# Reading a Binder Interface: A Minibinder Against a Bacterial PilZ Domain Protein

The target is a PilZ domain-containing protein from bacteria, and many PilZ domains are known for sensing the signalling molecule cyclic di-GMP. The binder is a 90-residue helical minibinder. Structures and outcomes here are all computed, not measured, so read every effect on binding as a model's prediction; whether any design really binds is unknown.

Target sequence: MNTDLRRSKRDSVYLPISVSAQDGISGGQLAGPFSGRIIDISLHGACLLMTQVMRGSYHVFHTTRENDSSLLLLHIDIPPEIIDLALPARPVWLDIFRQDQIRAFKMGVEFLTSPDGEQMKRLQRIMQQYRRDSDMW

Starting binder sequence: NIFEKLLEKLKKALEKVAKEYSSPEVEEITQKLVNNMTEQFEWSLEEVEEELKEKGEEISEEQIKFLEKIIELEAKLLKEQIEEAKKEQQ

The site on the target has three parts: a loop from Thr51 to His59, a helical stretch from Phe61 to Glu66, and strand residues Leu94 to Arg98 and Arg103 to Phe105. Binder helix 2 lies against the strands, with Trp43 on Ile96, Arg103, Ala104 and Phe105, Glu39 paired with Arg98, and Glu46 paired with Arg103. Binder helix 3 covers the loop and helix, with Phe66 on Met54, Ser57, Tyr58 and His59. Each step below tests substitutions on the working design, the best one so far.

## Step 1: Gln63Ala and Glu74Asp

What is the net effect on binding when the working design takes on Gln63Ala and Glu74Asp, both in helix 3?

Prediction: a large net loss in binding, so the working design stays as it is. Before the change, Gln63 only grazes target Gly56 and Ser57, while Glu74 hydrogen-bonds to target His62. Asp keeps the negative charge on a shorter side chain. The model finds no reliable placement for the variant, so the contacts don't explain the drop.

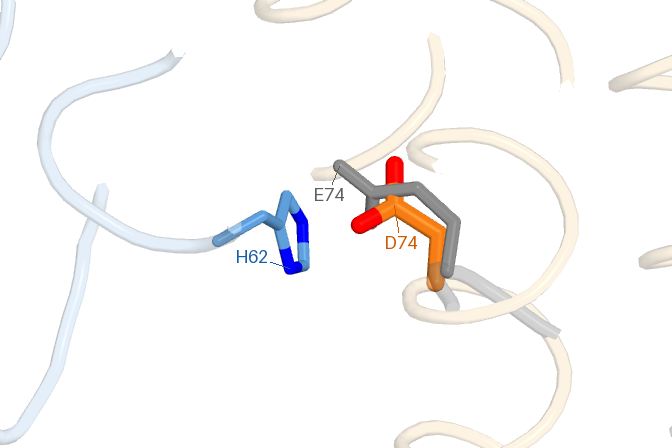
Close-up of Glu74Asp laid onto the earlier design's pose, near target His62, with the old side chain gray, the new one orange and target residues blue. These views use one predicted model apiece and draw its polar contacts as dashes; the description keeps to bonds found in a majority of the models.

## Step 2: Val48Leu and Phe66Tyr

Does the variant with Val48Leu in helix 2 and Phe66Tyr in helix 3 hold on to the target more tightly?

Prediction: seemingly not; its grip loosens greatly, and neither substitution is kept. Val48 lightly touches target Met54, and Phe66 packs across Met54, Ser57, Tyr58 and His59. Tyr adds a polar hydroxyl to that aromatic ring, but with no dependable pose for the variant, the cause stays open.

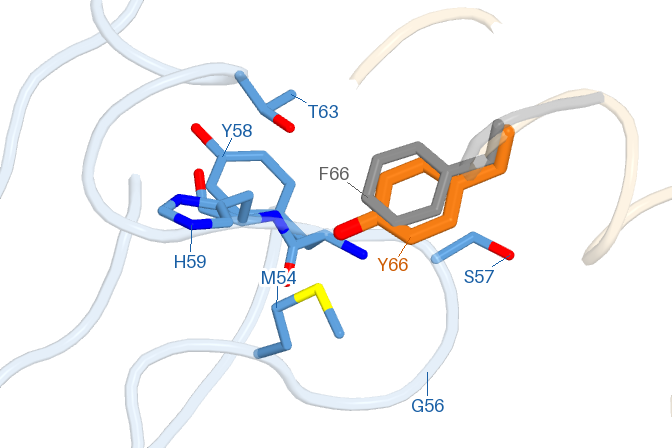
Close-up of Phe66Tyr with target residues Met54, Gly56, Ser57, Tyr58, His59 and Thr63.

## Step 3: Phe66Tyr and Leu73Ile

I'm worried that Phe66Tyr plus Leu73Ile, both in helix 3, might wreck binding. Should I be?

Prediction: yes, binding is expected to worsen by a wide margin, and the working design is unchanged. Leu73 packs on target His62 and Glu66, beside the patch that Phe66 covers. Ile is equally apolar but differently shaped. Again the modelled position can't be trusted, so the loss can't be pinned on either residue.

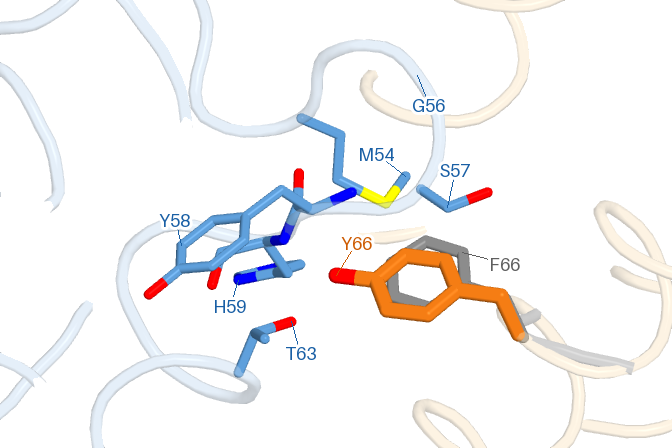
Close-up of Phe66Tyr laid onto the earlier design's pose, with target residues Met54, Gly56, Ser57, Tyr58, His59 and Thr63.

## Step 4: Gln63Asn and Phe66Val

Would it be possible to say how binding shifts, if at all, with Gln63Asn and Phe66Val in helix 3?

Prediction: it shifts downward, and the working design stands. Asn63 gains a hydrogen bond to target Ser57, but Val66 keeps only Ser57 of the four residues Phe66 packs against. The binder also settles into a different pose. A likely reason is that Val is too small to replace the aromatic ring's broad contact.

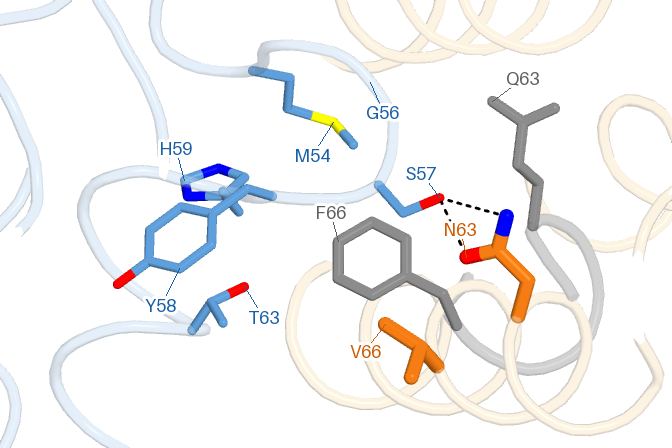
Close-up of Phe66Val and Gln63Asn with target residues Met54, Gly56, Ser57, Tyr58, His59 and Thr63.

## Step 5: Trp43Ser and Leu77Glu

How is the thermodynamic favourability of binding affected by Trp43Ser in helix 2 and Leu77Glu in helix 3?

Prediction: it goes down sharply, and both substitutions are dropped. Trp43 spreads over target Ile96, Arg103, Ala104 and Phe105; Leu77 only brushes Phe61 and His62. The variant has no settled pose. Losing the large aromatic surface at 43 probably contributes, though Leu77Glu changes at the same time.

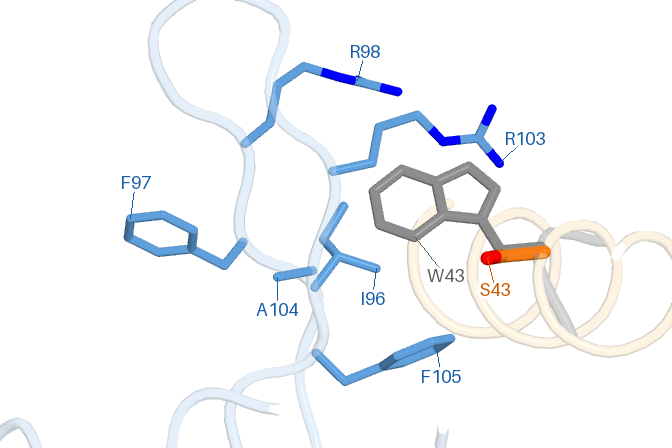
Close-up of Trp43Ser laid onto the earlier design's pose, with target residues Ile96, Phe97, Arg98, Arg103, Ala104 and Phe105.

## Step 6: Ser44Leu and Glu51Asp

What is the net effect on binding when Ser44Leu and Glu51Asp enter helix 2?

Prediction: a net gain in binding, so both substitutions join the working design. Ser44 packs on target Met54; Leu44 packs on Met54 and His59. Residue 51 goes from a faint touch on Arg55 and Gly56 to no steady contact. The larger, apolar Leu plausibly helps by covering more of the loop, but the pair is tested together.

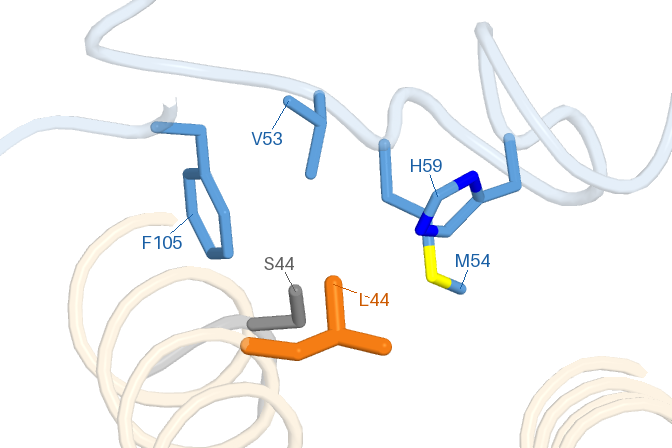
Close-up of Ser44Leu with target residues Val53, Met54, His59 and Phe105.

## Step 7: Leu44Ala and Phe66Leu

Does the variant with Leu44Ala and Phe66Leu hold on to the target more tightly?

Prediction: seemingly not; its grip loosens greatly, and Leu44 and Phe66 remain. Ala44 makes only glancing contacts, and Leu66 keeps Met54, Ser57 and Tyr58 but loses His59. Gln63 gains a hydrogen bond to the backbone of Gly56, while the salt bridge from binder Glu80 to target Arg65 disappears. Reduced apolar coverage of the loop is a reasonable inference.

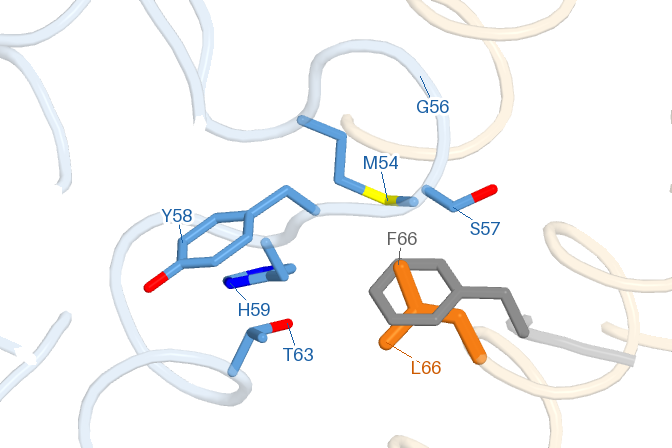
Close-up of Phe66Leu with target residues Met54, Gly56, Ser57, Tyr58, His59 and Thr63.

## Step 8: Leu44Glu and Phe66Tyr

I'm worried that Leu44Glu with Phe66Tyr might wreck binding. Should I be?

Prediction: yes, binding is expected to worsen substantially, and the working design is kept. Yet Tyr66 retains all of Phe66's packing and adds hydrogen bonds to Thr63 and the backbone of His59, and Glu44 hydrogen-bonds to His59. Elsewhere, Gln40 loses its hydrogen bond to the backbone of Leu94, and Trp43 loses Ala104. These mixed changes don't clearly explain so large a drop.

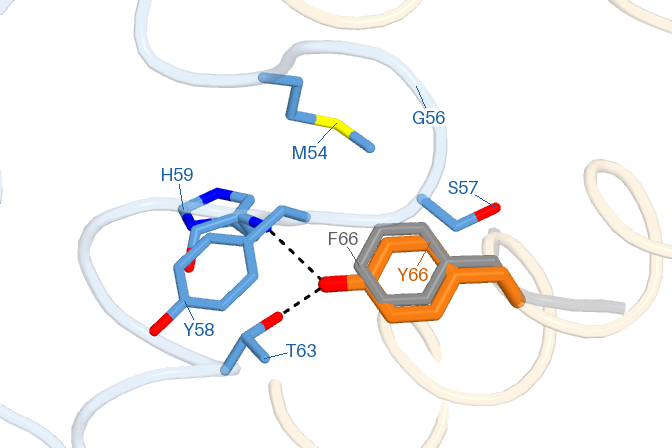
Close-up of Phe66Tyr with target residues Met54, Gly56, Ser57, Tyr58, His59 and Thr63.

## Step 9: Trp43Glu and Glu62Asn

Can you tell how binding shifts, if at all, with Trp43Glu in helix 2 and Glu62Asn in helix 3?

Prediction: it shifts downward, by a lot, and neither substitution is carried forward. In the working design Trp43 reaches target Ile96, Phe97, Arg98, Arg103, Ala104 and Phe105, while Glu62 just touches Ser57. No reliable pose emerges. Glu could in principle attract the arginines, but it lacks Trp's aromatic bulk, a probable part of the loss.

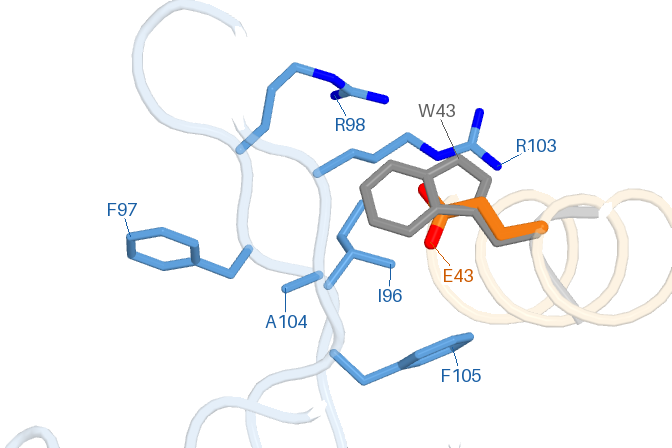
Close-up of Trp43Glu laid onto the earlier design's pose, with target residues Ile96, Phe97, Arg98, Arg103, Ala104 and Phe105.

## Step 10: Glu46Gln and Glu62Asn

How is the thermodynamic favourability of binding affected by Glu46Gln and Glu62Asn?

Prediction: it goes down markedly, leaving the working design as it was. Glu46 forms a salt bridge with target Arg103. Gln46, which has no charge, loses it and only grazes Asp100. The pose shifts, and Trp43 no longer packs on Phe105. The missing charge pair is a likely contributor, though Glu62Asn may add to the effect.

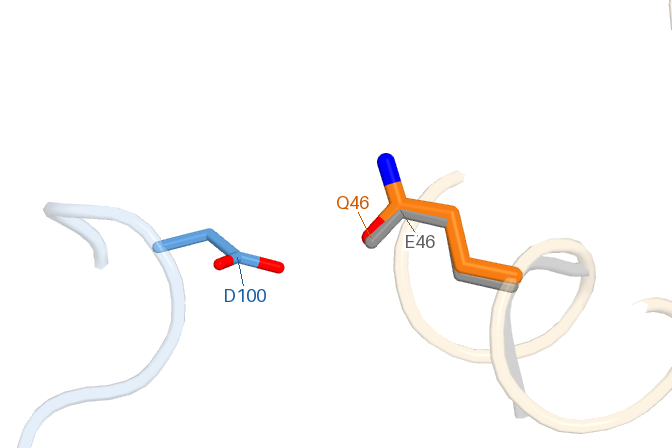
Close-up of Glu46Gln with the old binder laid onto the new pose, near target Asp100.

## Step 11: Leu44Ile and Leu77Glu

What is the net effect on binding of Leu44Ile and Leu77Glu in the working design?

Prediction: a net loss in binding, so both leucines stay. Ile44 packs on target Val53, Met54 and Phe105 but gives up His59. Glu77 packs on Phe61 and forms a salt bridge with Arg65, while Glu80 loses its own bridge to that same arginine. The new charge pair may therefore be more an exchange than a gain.

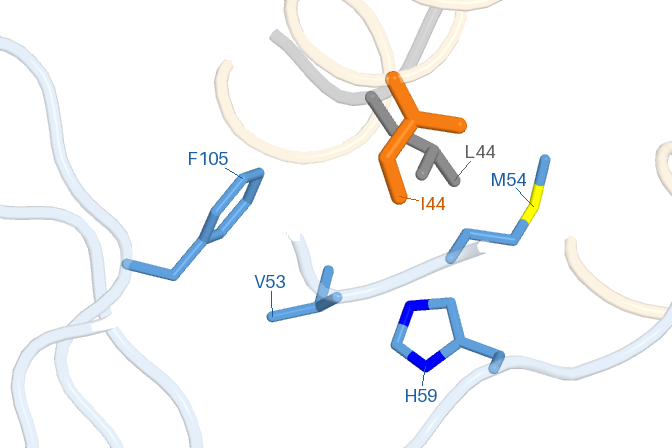
Close-up of Leu44Ile with target residues Val53, Met54, His59 and Phe105.

## Step 12: Glu46His and Phe66Tyr

Does the variant with Glu46His and Phe66Tyr hold on to the target more tightly?

Prediction: seemingly not; its grip loosens greatly, and the working design is retained. His46 cannot supply the negative charge that Glu46 offers target Arg103, which probably hurts. Phe66Tyr changes alongside it, and the model's placement is too uncertain to divide the blame.

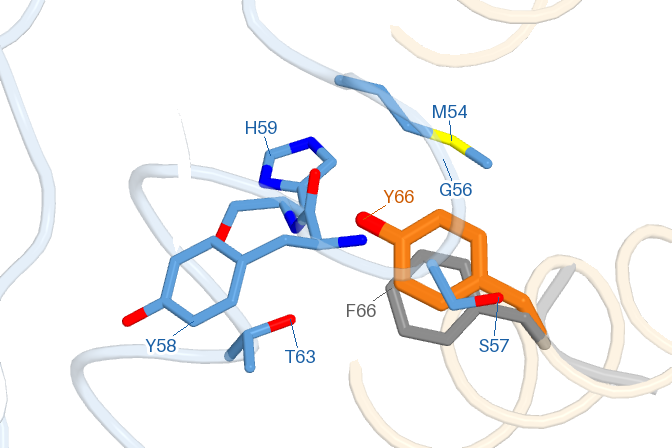
Close-up of Phe66Tyr laid onto the earlier design's pose, with target residues Met54, Gly56, Ser57, Tyr58, His59 and Thr63.

## Step 13: Glu47His and Phe66Tyr

I'm worried that Glu47His combined with Phe66Tyr might wreck binding. Should I be?

Prediction: yes, binding is expected to worsen strongly, and neither substitution is adopted. Glu47, in helix 2, packs on target Gln52 and hydrogen-bonds to the backbone of Val53 and Met54. His differs in both shape and charge, so those bonds may be lost, but without a dependable pose that remains a guess.

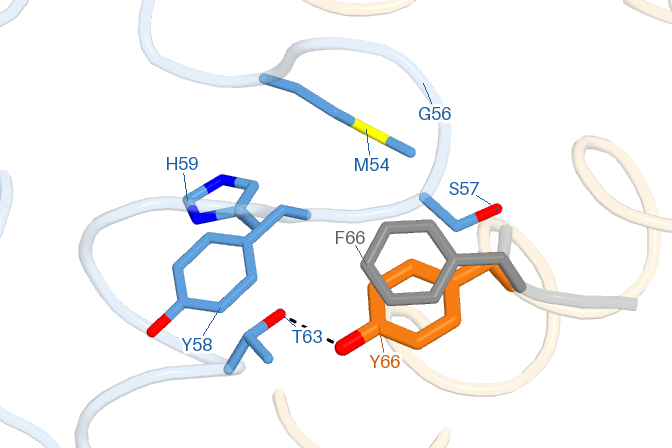
Close-up of Phe66Tyr with target residues Met54, Gly56, Ser57, Tyr58, His59 and Thr63.

## Step 14: Gln40Ser and Trp43Tyr

Can you tell how binding shifts, if at all, with Gln40Ser and Trp43Tyr in helix 2?

Prediction: it hardly shifts, so the working design keeps Gln40 and Trp43. Ser40 loses the hydrogen bond to the backbone of Leu94 and most of Gln40's packing. Tyr43 stays on Ile96, Arg103, Ala104 and Phe105 and hydrogen-bonds to the backbone of Arg103. Binder Asn36 also gains a hydrogen bond to Arg98. Tyr, still aromatic, may preserve enough contact for gains and losses to balance.

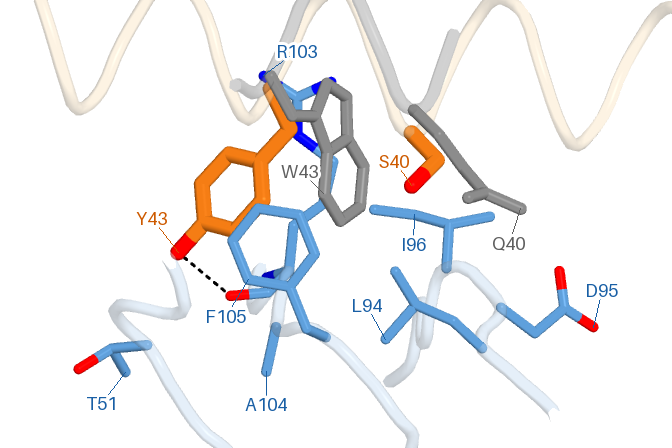
Close-up of Trp43Tyr and Gln40Ser with target residues Thr51, Leu94, Asp95, Ile96, Arg103, Ala104 and Phe105.

## Step 15: Gln63Val and Glu74Ser

How is the thermodynamic favourability of binding affected by Gln63Val and Glu74Ser in helix 3?

Prediction: it goes up, and both substitutions enter the working design. The contacts don't readily explain why. Val63 only skims target Met54, and Ser74 gives up Glu74's hydrogen bond to His62. Leu77 gains packing on Phe61, while Gln40 loses Asp95.

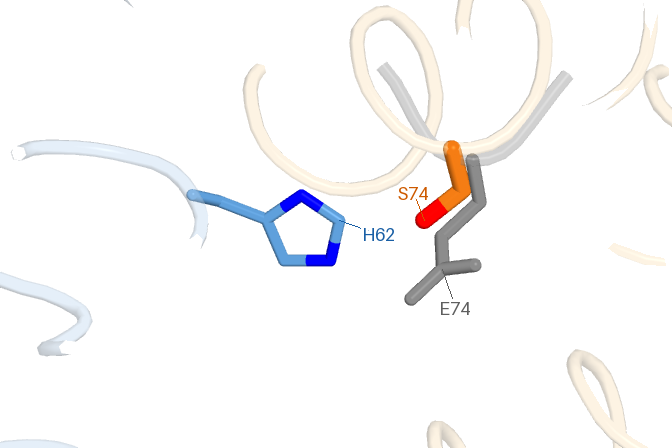
Close-up of Glu74Ser near target His62.

## Step 16: Leu44Asp and Leu77Val

What is the net effect on binding when the working design takes on Leu44Asp and Leu77Val?

Prediction: almost no net effect, so the working design keeps both leucines. Asp44 still packs on target Met54 and hydrogen-bonds to His59, and Ser74 gains a hydrogen bond to His62. Against that, Val77 makes only light contacts, Trp43 loses Phe97 and Arg98, and Glu47 loses its bond to the backbone of Val53. The polar gains may offset the lost packing.

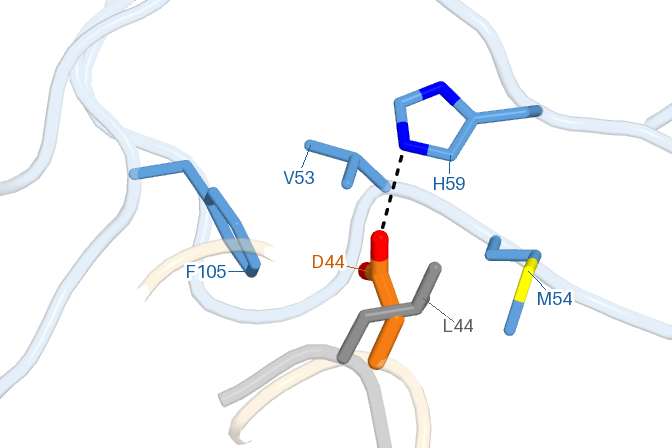
Close-up of Leu44Asp with target residues Val53, Met54, His59 and Phe105.

## The final design

The best design overall is the one reached at step 15. It carries Ser44Leu, Glu51Asp, Gln63Val and Glu74Ser, and is predicted to bind better than the start.

Final binder sequence: NIFEKLLEKLKKALEKVAKEYSSPEVEEITQKLVNNMTEQFEWLLEEVEEDLKEKGEEISEEVIKFLEKIIELSAKLLKEQIEEAKKEQQ

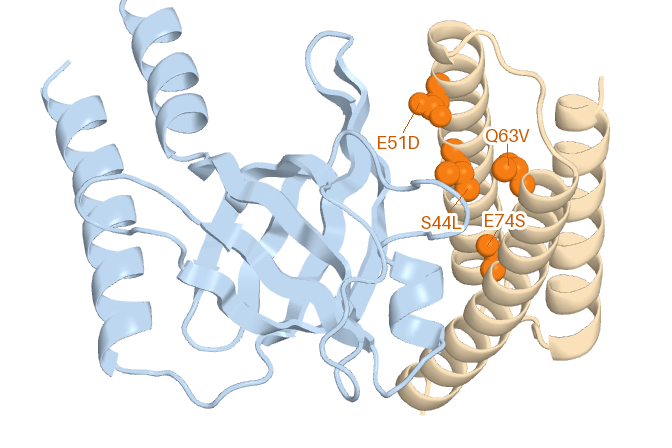
The whole final complex, with the target pale blue, the binder pale orange and the side chains that differ from the start shown as orange spheres.

## What this target wants from a binder

Against the strands, the predictions favor a large aromatic side chain at 43: Trp is kept, Tyr with Gln40Ser comes out about even, and the variants with Ser or Glu do far worse. They also favor a negative charge at 46 opposite target Arg103, since both variants without it fall sharply. Glu39 facing Arg98 and Glu47 at the loop backbone look worth keeping, though 39 is never varied and 47 only once.

At the loop, Phe66 is the safest choice. Every variant with Tyr, Val or Leu there is predicted to be worse, though always with a second substitution. Position 44 seems to suit Leu; Ala, Glu and Ile appear in weaker variants, while Asp, paired with Leu77Val, holds even.

Along the target's helix, apolar Leu73 and Leu77 are sensible to retain. Glu at 77 appears only in weaker variants, and Val only in one that breaks even. Val63 and Ser74 are favored as a pair, with their separate shares unknown. The main things to avoid are shrinking the aromatic residues and removing the charge at 46. A new hydrogen bond alone is no guarantee of a predicted gain.